Client: The target is arginine decarboxylase from Alteromonas.

Target sequence: MLVVPYHIEQFKNCILVTLRGDWDMATNIRYLGELSDCLKRRSGKPFHLIVDMRSWQDPKSDSNMRMKSTIRLDRRNQLSELWLEDENSDTGHIVENFFADVSFPLDRTQSLTEFFSLCETKAEPLVVEYIKSWVAQNS

Starting minibinder sequence: SKLQKKIIKEVLEFLKELLEVFEKAFADEPSFDKEAFLKKVKEELAEDEEDNDDEVIEILEKIYDEIKDKVSITRTVIKIIVNMVRNLIKEYKQ

Predicted complex (target, then binder):
């Protein structure tokens, strides 16, 4: 009934995130704070960040972008980032503002087949099967 | 110092702009007292290799004193203002 705006979980060396709904700035700052804590708790262990952002809308306003830039995410041990988008995703502003200078690949796709294929390049088969189950449970 | 006053002013103005957002986001979270605030600040600074930790702490203590009755001082608010102060010091000392 209620749309859960985000969920963060970990499995092996992957952090799995779902993003859902039309966000406001308050939801954004709660999420970034929680993600920041999650990344710091990795304690330097390498990770892939896998994001299912279908049906998600991020505000484009200058205020939201400025607010987001004040929260530092510890990406020093991030190996990659992969986004599952849908046809209504509009994420170019995020790529331009936060991913221009990262030291790891960012992959974006709207295809589940391609998404799982990309997961296979990043993670062991056990982890890929977990991700498939996770995606099947995401709505 | 004159630099410190400028940085404090900028952070306070930013926080004023976001009061409603912080209230909506963190209404149920407890506010840190000064001792807990300074401990959290030191934890945030220890994870990064920066030379100006003492100056950052001094500025943040003054910011705390200005906002403690106006803004809930939650762990995420602390992360934000630590990062802002660091960036402003770096910017103005270039």
């Amino acid at each position: 009934m209620l749309v859960v705006p985000y969920h963060i979980e970990q499995f092996k060396n992957c952090i799995l995130v779902t993003l859902r709904g039309d966000w406001d700035m308050a939801t954004n700052i709660r999420y970034l704070g929680e993600l920041s804590d999650c990344l710091k708790r990795r304690s330097g262990k390498p990770f892939h960040l896998i994001v299912d952002m279908r049906s998600w809308q991020d505000p484009k306003s200058d205020s939201n972008m400025r607010m987001k830039s004040t929260i530092r995410l510890d990406r020093r041990n991030q190996l990659s980032e992969l986004w599952l988008e849908d046809e209504n995703s509009d994420t170019g502003h995020i790529v331009e503002n936060f991913f221009a200078d990262v030291s790891f690949p960012l992959d974006r796709t709207q295809s589940l087949t391609e998404f799982f294929s990309l997961c296979e390049t990043k993670a062991e088969p056990l982890v890929v099967e977990y991700i498939k189950s996770w995606v099947a449970q995401n709505s | 110092s004159k630099l410190q006053k400028k940085i404090i002013k900028e952070v306070l103005e930013f926080l004023k702009e976001l009061l409603e957002v912080f209230e909506k986001a963190f209404a149920d979270e407890p506010s840190f007292d000064k001792e807990a605030f300074l401990k959290k600040v030191k934890e945030e600074l220890a994870e990064d290799e920066e030379d100006n930790d003492d100056e950052v702490i001094e500025i943040l203590e003054k910011i705390y004193d200005e906002i403690k009755d106006k803004v809930s001082i939650t762990r995420t608010v602390i992360k934000i203002i630590v990062n802002m102060v660091r960036n402003l010091i770096k910017e103005y000392k270039q």

Consultant: All structures and outcomes here are computed predictions, with no experimental measurement behind them.

Client: What does I80K, in the binder's fourth helix, do?

Consultant: It is predicted to destabilize the complex severely. Ile80 rests against the target's Ile29, Thr70 and Ile71, whereas the lysine variant has no reliable placement. Burying a charge in that largely nonpolar patch is probably costly.

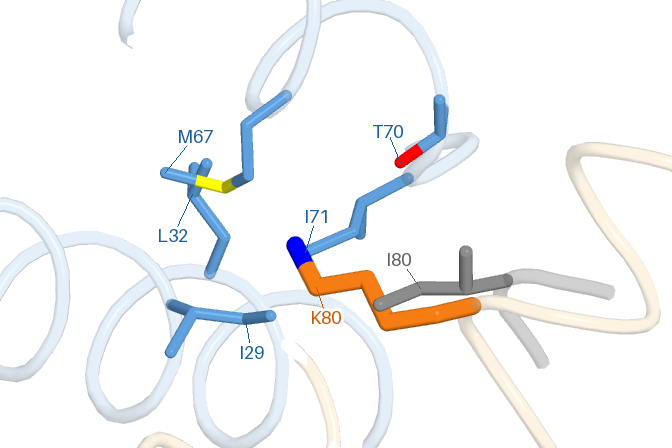
I80K overlaid on the earlier design's pose, with the old side chain gray, the new one orange, and target Ile29, Leu32, Met67, Thr70 and Ile71 blue. These views use one predicted model apiece and draw its polar contacts as dashes; the text goes by what most predictions agree on, which may be fewer bonds.

Client: And E17D, in the first helix?

Consultant: Predicted binding is much weaker. Glu17 forms a salt bridge with target Arg66, and with aspartate the binding mode becomes uncertain. The charge is the same, so shorter reach or poorer helix formation may be responsible.

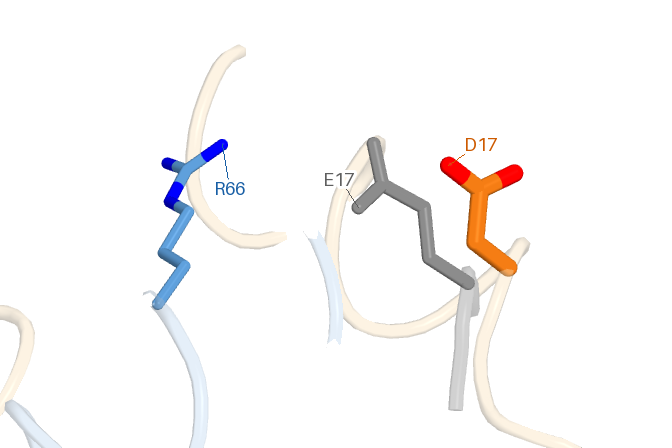
E17D beside target Arg66.

Client: What about L18P next door?

Consultant: The calculation strongly disfavors it. Leu18 touches target Met67, but no dependable complex emerges with proline, which lacks a backbone NH and likely distorts the helix.

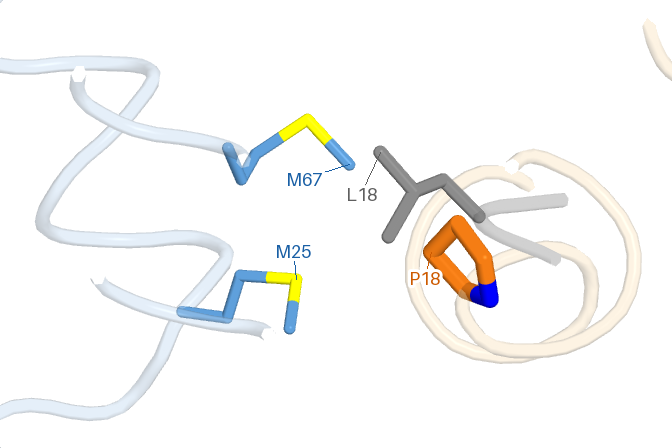
L18P with target Met25 and Met67.

Client: How does E44G, in the second helix, fare?

Consultant: Predicted affinity decreases sharply. Glu44 pairs with target Lys40, while the glycine variant cannot be placed with confidence. Glycine removes the charge and may also loosen the helix.

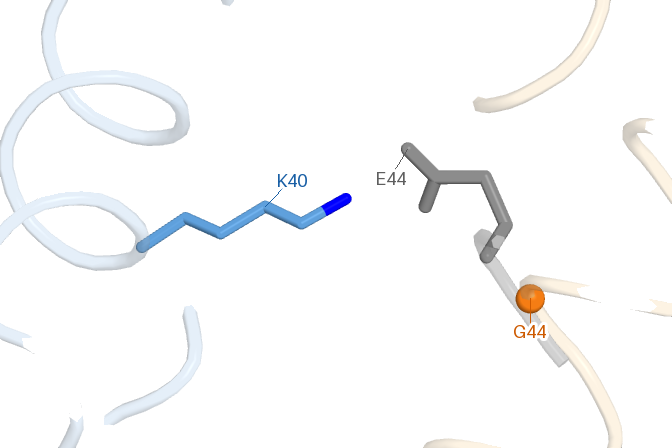
E44G beside target Lys40.

Client: And F14L, in the first helix?

Consultant: It is expected to reduce affinity greatly. Phe14 lies against target Arg66 and Thr70, and leucine leaves the docking unresolved. A broad, flat ring probably covers this surface better than a smaller branched chain.

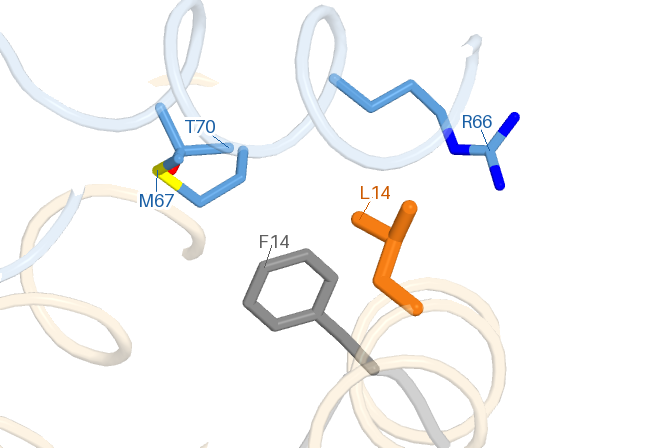
F14L with target Arg66, Met67 and Thr70.

Client: What happens with I80L?

Consultant: Predicted binding is weaker. Leucine only grazes target Met67, Thr70 and Ile71. Binder Leu18 and Ala25 gain contacts, but binder Phe14, Phe22 and Lys24 each lose one. Shape evidently matters here as well as hydrophobicity.

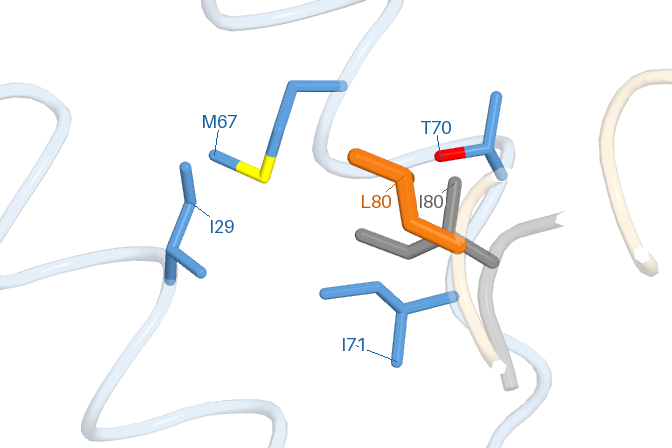
I80L among target Ile29, Met67, Thr70 and Ile71.

Client: And R75Q, also in the fourth helix?

Consultant: It is heavily disfavored by the calculation. Arg75 makes a salt bridge with target Asp37, and the glutamine variant finds no convincing position. A neutral amide presumably cannot replace that attraction.

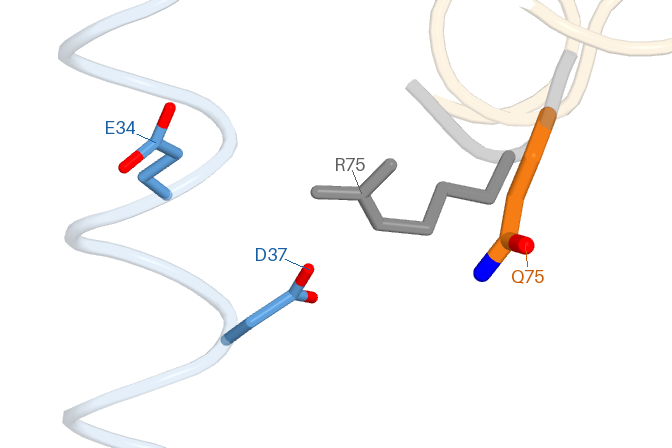
R75Q near target Glu34 and Asp37.

Client: What does K24P do in the first helix?

Consultant: It is predicted to destabilize the complex greatly. Binder Lys24 pairs with target Asp24 and leans on target Ala26. Proline, which yields no trustworthy arrangement, removes the charge and may disturb the backbone.

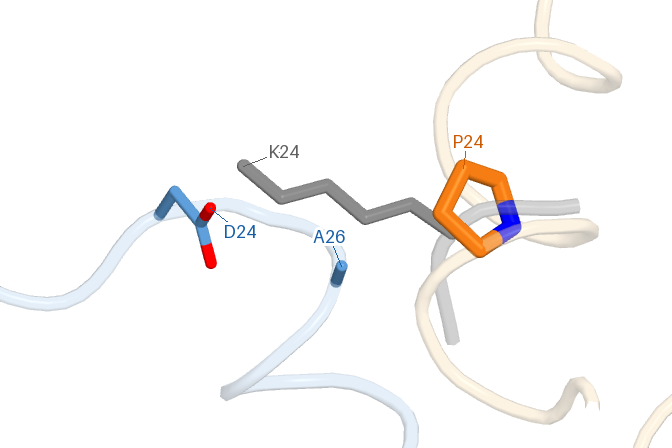
K24P overlaid on the earlier design's pose, with target Asp24 and Ala26.

Client: How about E47I, in the second helix?

Consultant: Predicted affinity decreases. Glu47 lies along target Lys40, forms a salt bridge with it, and has a backbone hydrogen bond with target Arg76. Isoleucine keeps only the packing. Binder Leu18 gains contact with target Met25, but that apparently cannot repay the polar losses.

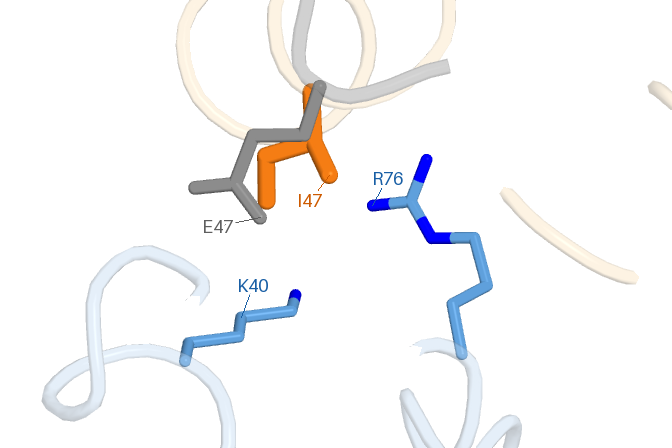
E47I with target Lys40 and Arg76.

Client: And F22N, in the first helix?

Consultant: Predicted binding is far weaker. Phe22 sits against target Ile29, and with asparagine the placement is unreliable. A small polar group is probably a poor partner for that hydrocarbon side chain.

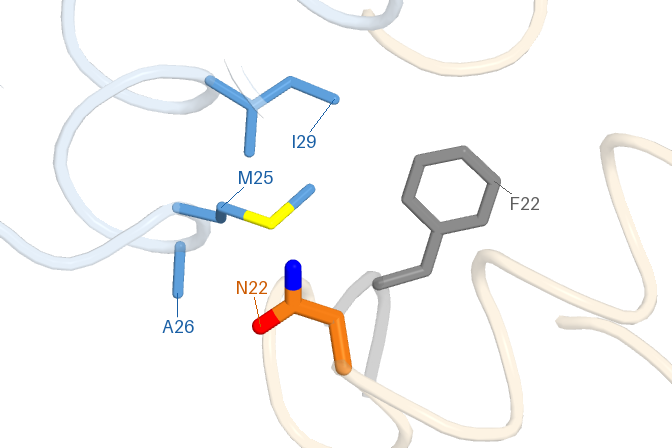
F22N overlaid on the earlier design's pose, with target Met25, Ala26 and Ile29.

Client: What is the outcome for K24R?

Consultant: It is expected to reduce affinity substantially. Lysine's contacts with target Asp24 and Ala26 give way to an uncertain binding mode. Arginine is also positive, so charge alone is insufficient, and its wider tip may fit badly.

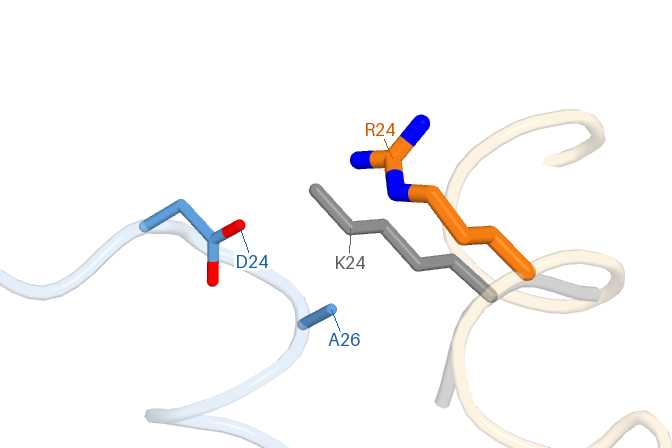
K24R beside target Asp24 and Ala26.

Client: And E44Q?

Consultant: The calculation disfavors it. The salt bridge with target Lys40 disappears, and glutamine makes no lasting contact. Binder Ala25 gains a backbone hydrogen bond with target Arg30, while binder Ile80 leaves target Ile29. Glutamine is about glutamate's size, which points to the charge as the useful feature.

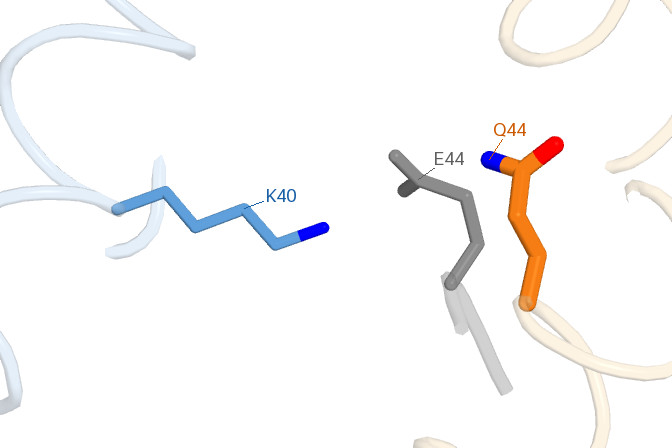
E44Q beside target Lys40.

Client: What about E47M?

Consultant: Predicted affinity decreases steeply. Glutamate's links to target Lys40 and Arg76 are replaced by no well-defined complex. Both nonpolar replacements suggest a need for the acid, though the contacts do not explain why methionine fares worse than isoleucine.

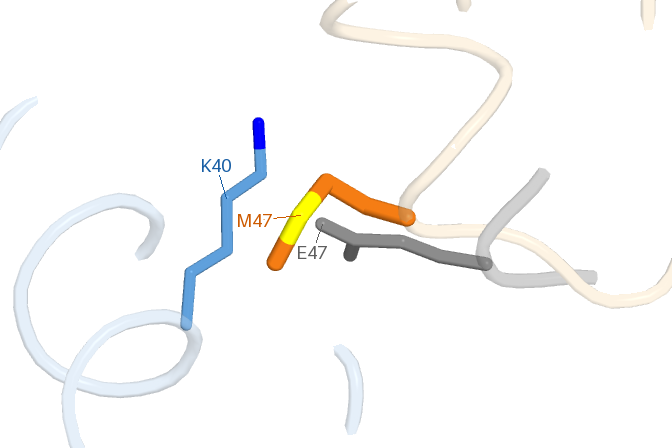
E47M beside target Lys40.

Client: How does E23K, in the first helix, fare?

Consultant: It is predicted to stabilize the complex, and becomes the template. Neither glutamate nor lysine touches the target consistently here, although binder Thr76 now meets target Gly33. The effect may be indirect, through overall charge or helix positioning, but the contacts leave the cause open.

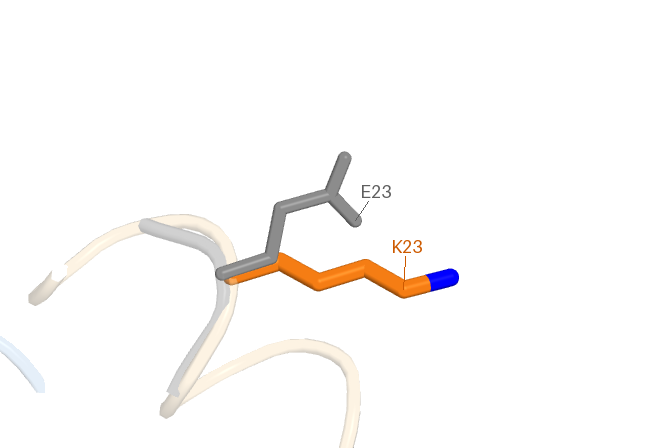
E23K, with no target residue close enough to be drawn.

Client: And K24F on that template?

Consultant: Predicted binding is much weaker. Phenylalanine cannot form lysine's salt bridge with target Asp24, and the variant has no credible docking. With proline and arginine, this suggests that the site prefers both lysine's charge and its slim shape.

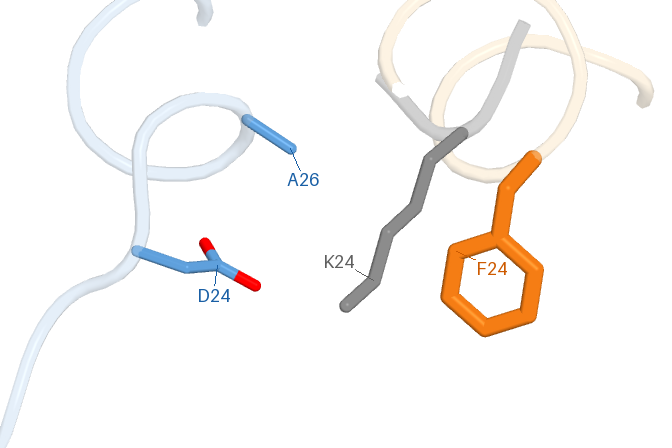
K24F beside target Asp24 and Ala26.

Client: What does the neighboring A25E do?

Consultant: It is strongly disfavored by the calculation. Glutamate keeps alanine's contact with target Ala26 and adds a backbone hydrogen bond with target Arg30, while binder Leu18 reaches target Met25. However, binder Phe22 loses target Ile29, and binder Lys24 loses both its partners. The larger, charged side chain probably displaces this end of the helix.

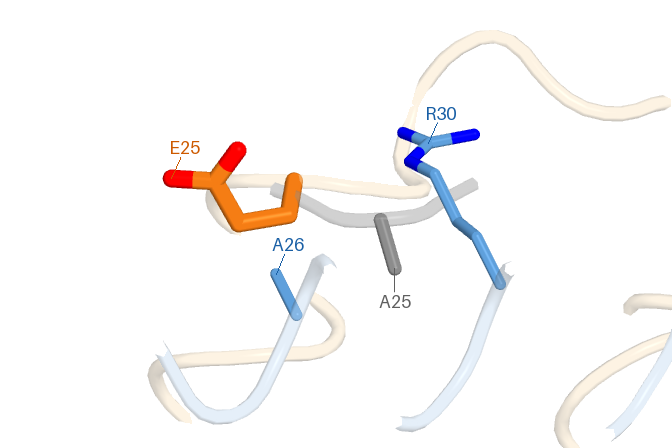
A25E with target Ala26 and Arg30.

Client: And L18H?

Consultant: It is expected to enhance affinity, so it joins E23K in the template. Leucine touches only target Met67, whereas histidine touches Met25 as well. Binder Phe22, Ala25 and Ile80 also gain packing on target Met67, Ile29 and Thr70, respectively. The flat ring may fit the two methionines well and help seat its neighbors.

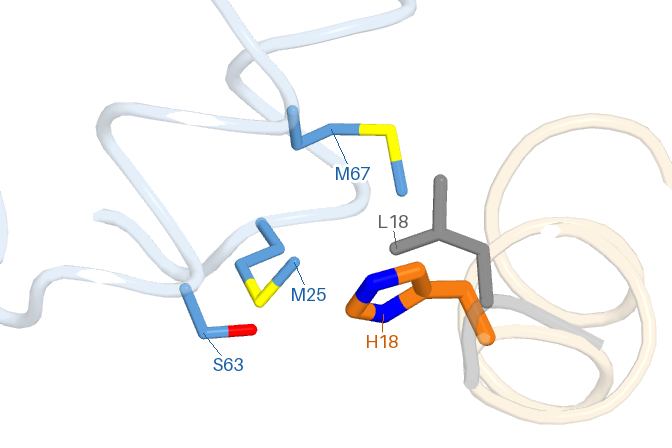
L18H with target Met25, Ser63 and Met67.

Client: What happens with F22M?

Consultant: Predicted affinity decreases, and the template stays as it is. Phe22 now spans target Ile29 and Met67, but methionine merely brushes Met67, and binder Ala25 loses target Ile29. As with asparagine, the ring's bulk seems to be missed.

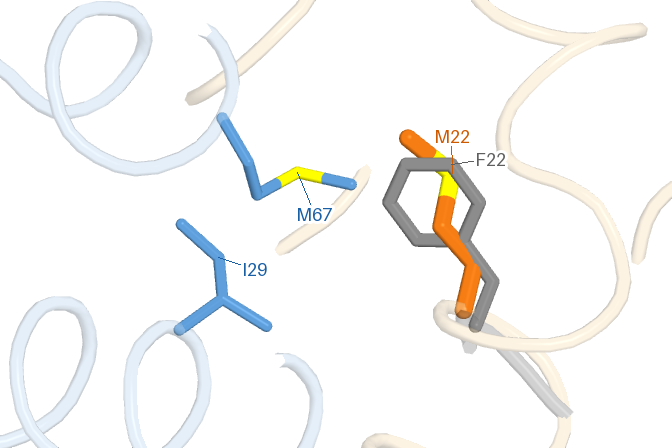
F22M with target Ile29 and Met67.

Client: Which design is best overall?

Consultant: The one carrying E23K and L18H, which has a confidently modelled interface and far stronger predicted binding than the start.

Its sequence is: SKLQKKIIKEVLEFLKEHLEVFKKAFADEPSFDKEAFLKKVKEELAEDEEDNDDEVIEILEKIYDEIKDKVSITRTVIKIIVNMVRNLIKEYKQ

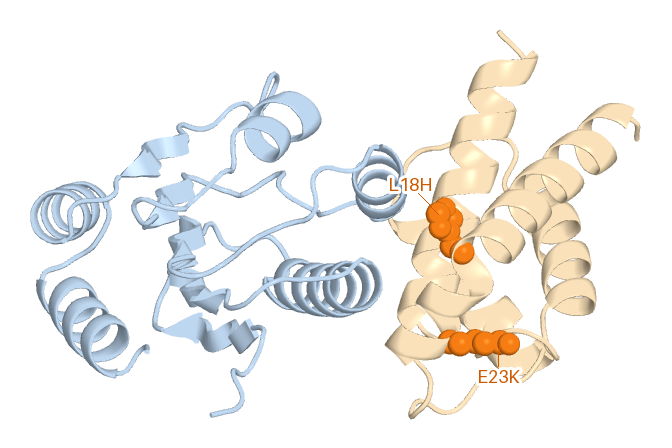
The whole final complex, with the target pale blue, the binder pale orange, and side chains that differ from the start as orange spheres.

Client: So what does this target want from a binder?

Consultant: The predictions favor closely fitted packing over the target's Met25, Ala26, Ile29, Met67, Thr70 and Ile71. On the binder, that means aromatic rings at 14 and 22, histidine at 18, a small residue at 25 and isoleucine at 80. Binder Val21, Phe26 and Met84 add packing, and Asn83 hydrogen-bonds to the backbone of target Thr70, though no step tests these four.

Around that patch, the predictions favor complementary charges: binder Lys24 for target Asp24, and binder Glu44 and Glu47 for target Lys40. Binder Asp48 and Lys79, also untested, pair with target Arg72 and Asp37. Binder Glu17 and Arg75 appear worth keeping, although their starting salt bridges are absent from the final model, and lysine is preferred to glutamate at 23.

The calculations argue against prolines in the first helix, a charge at 80, an acid at 25, smaller residues in place of Phe14 or Phe22, and neutralizing the tested salt bridges. Even conservative mutations such as E17D, K24R and I80L weaken predicted binding, so length and shape seem to count alongside chemical class.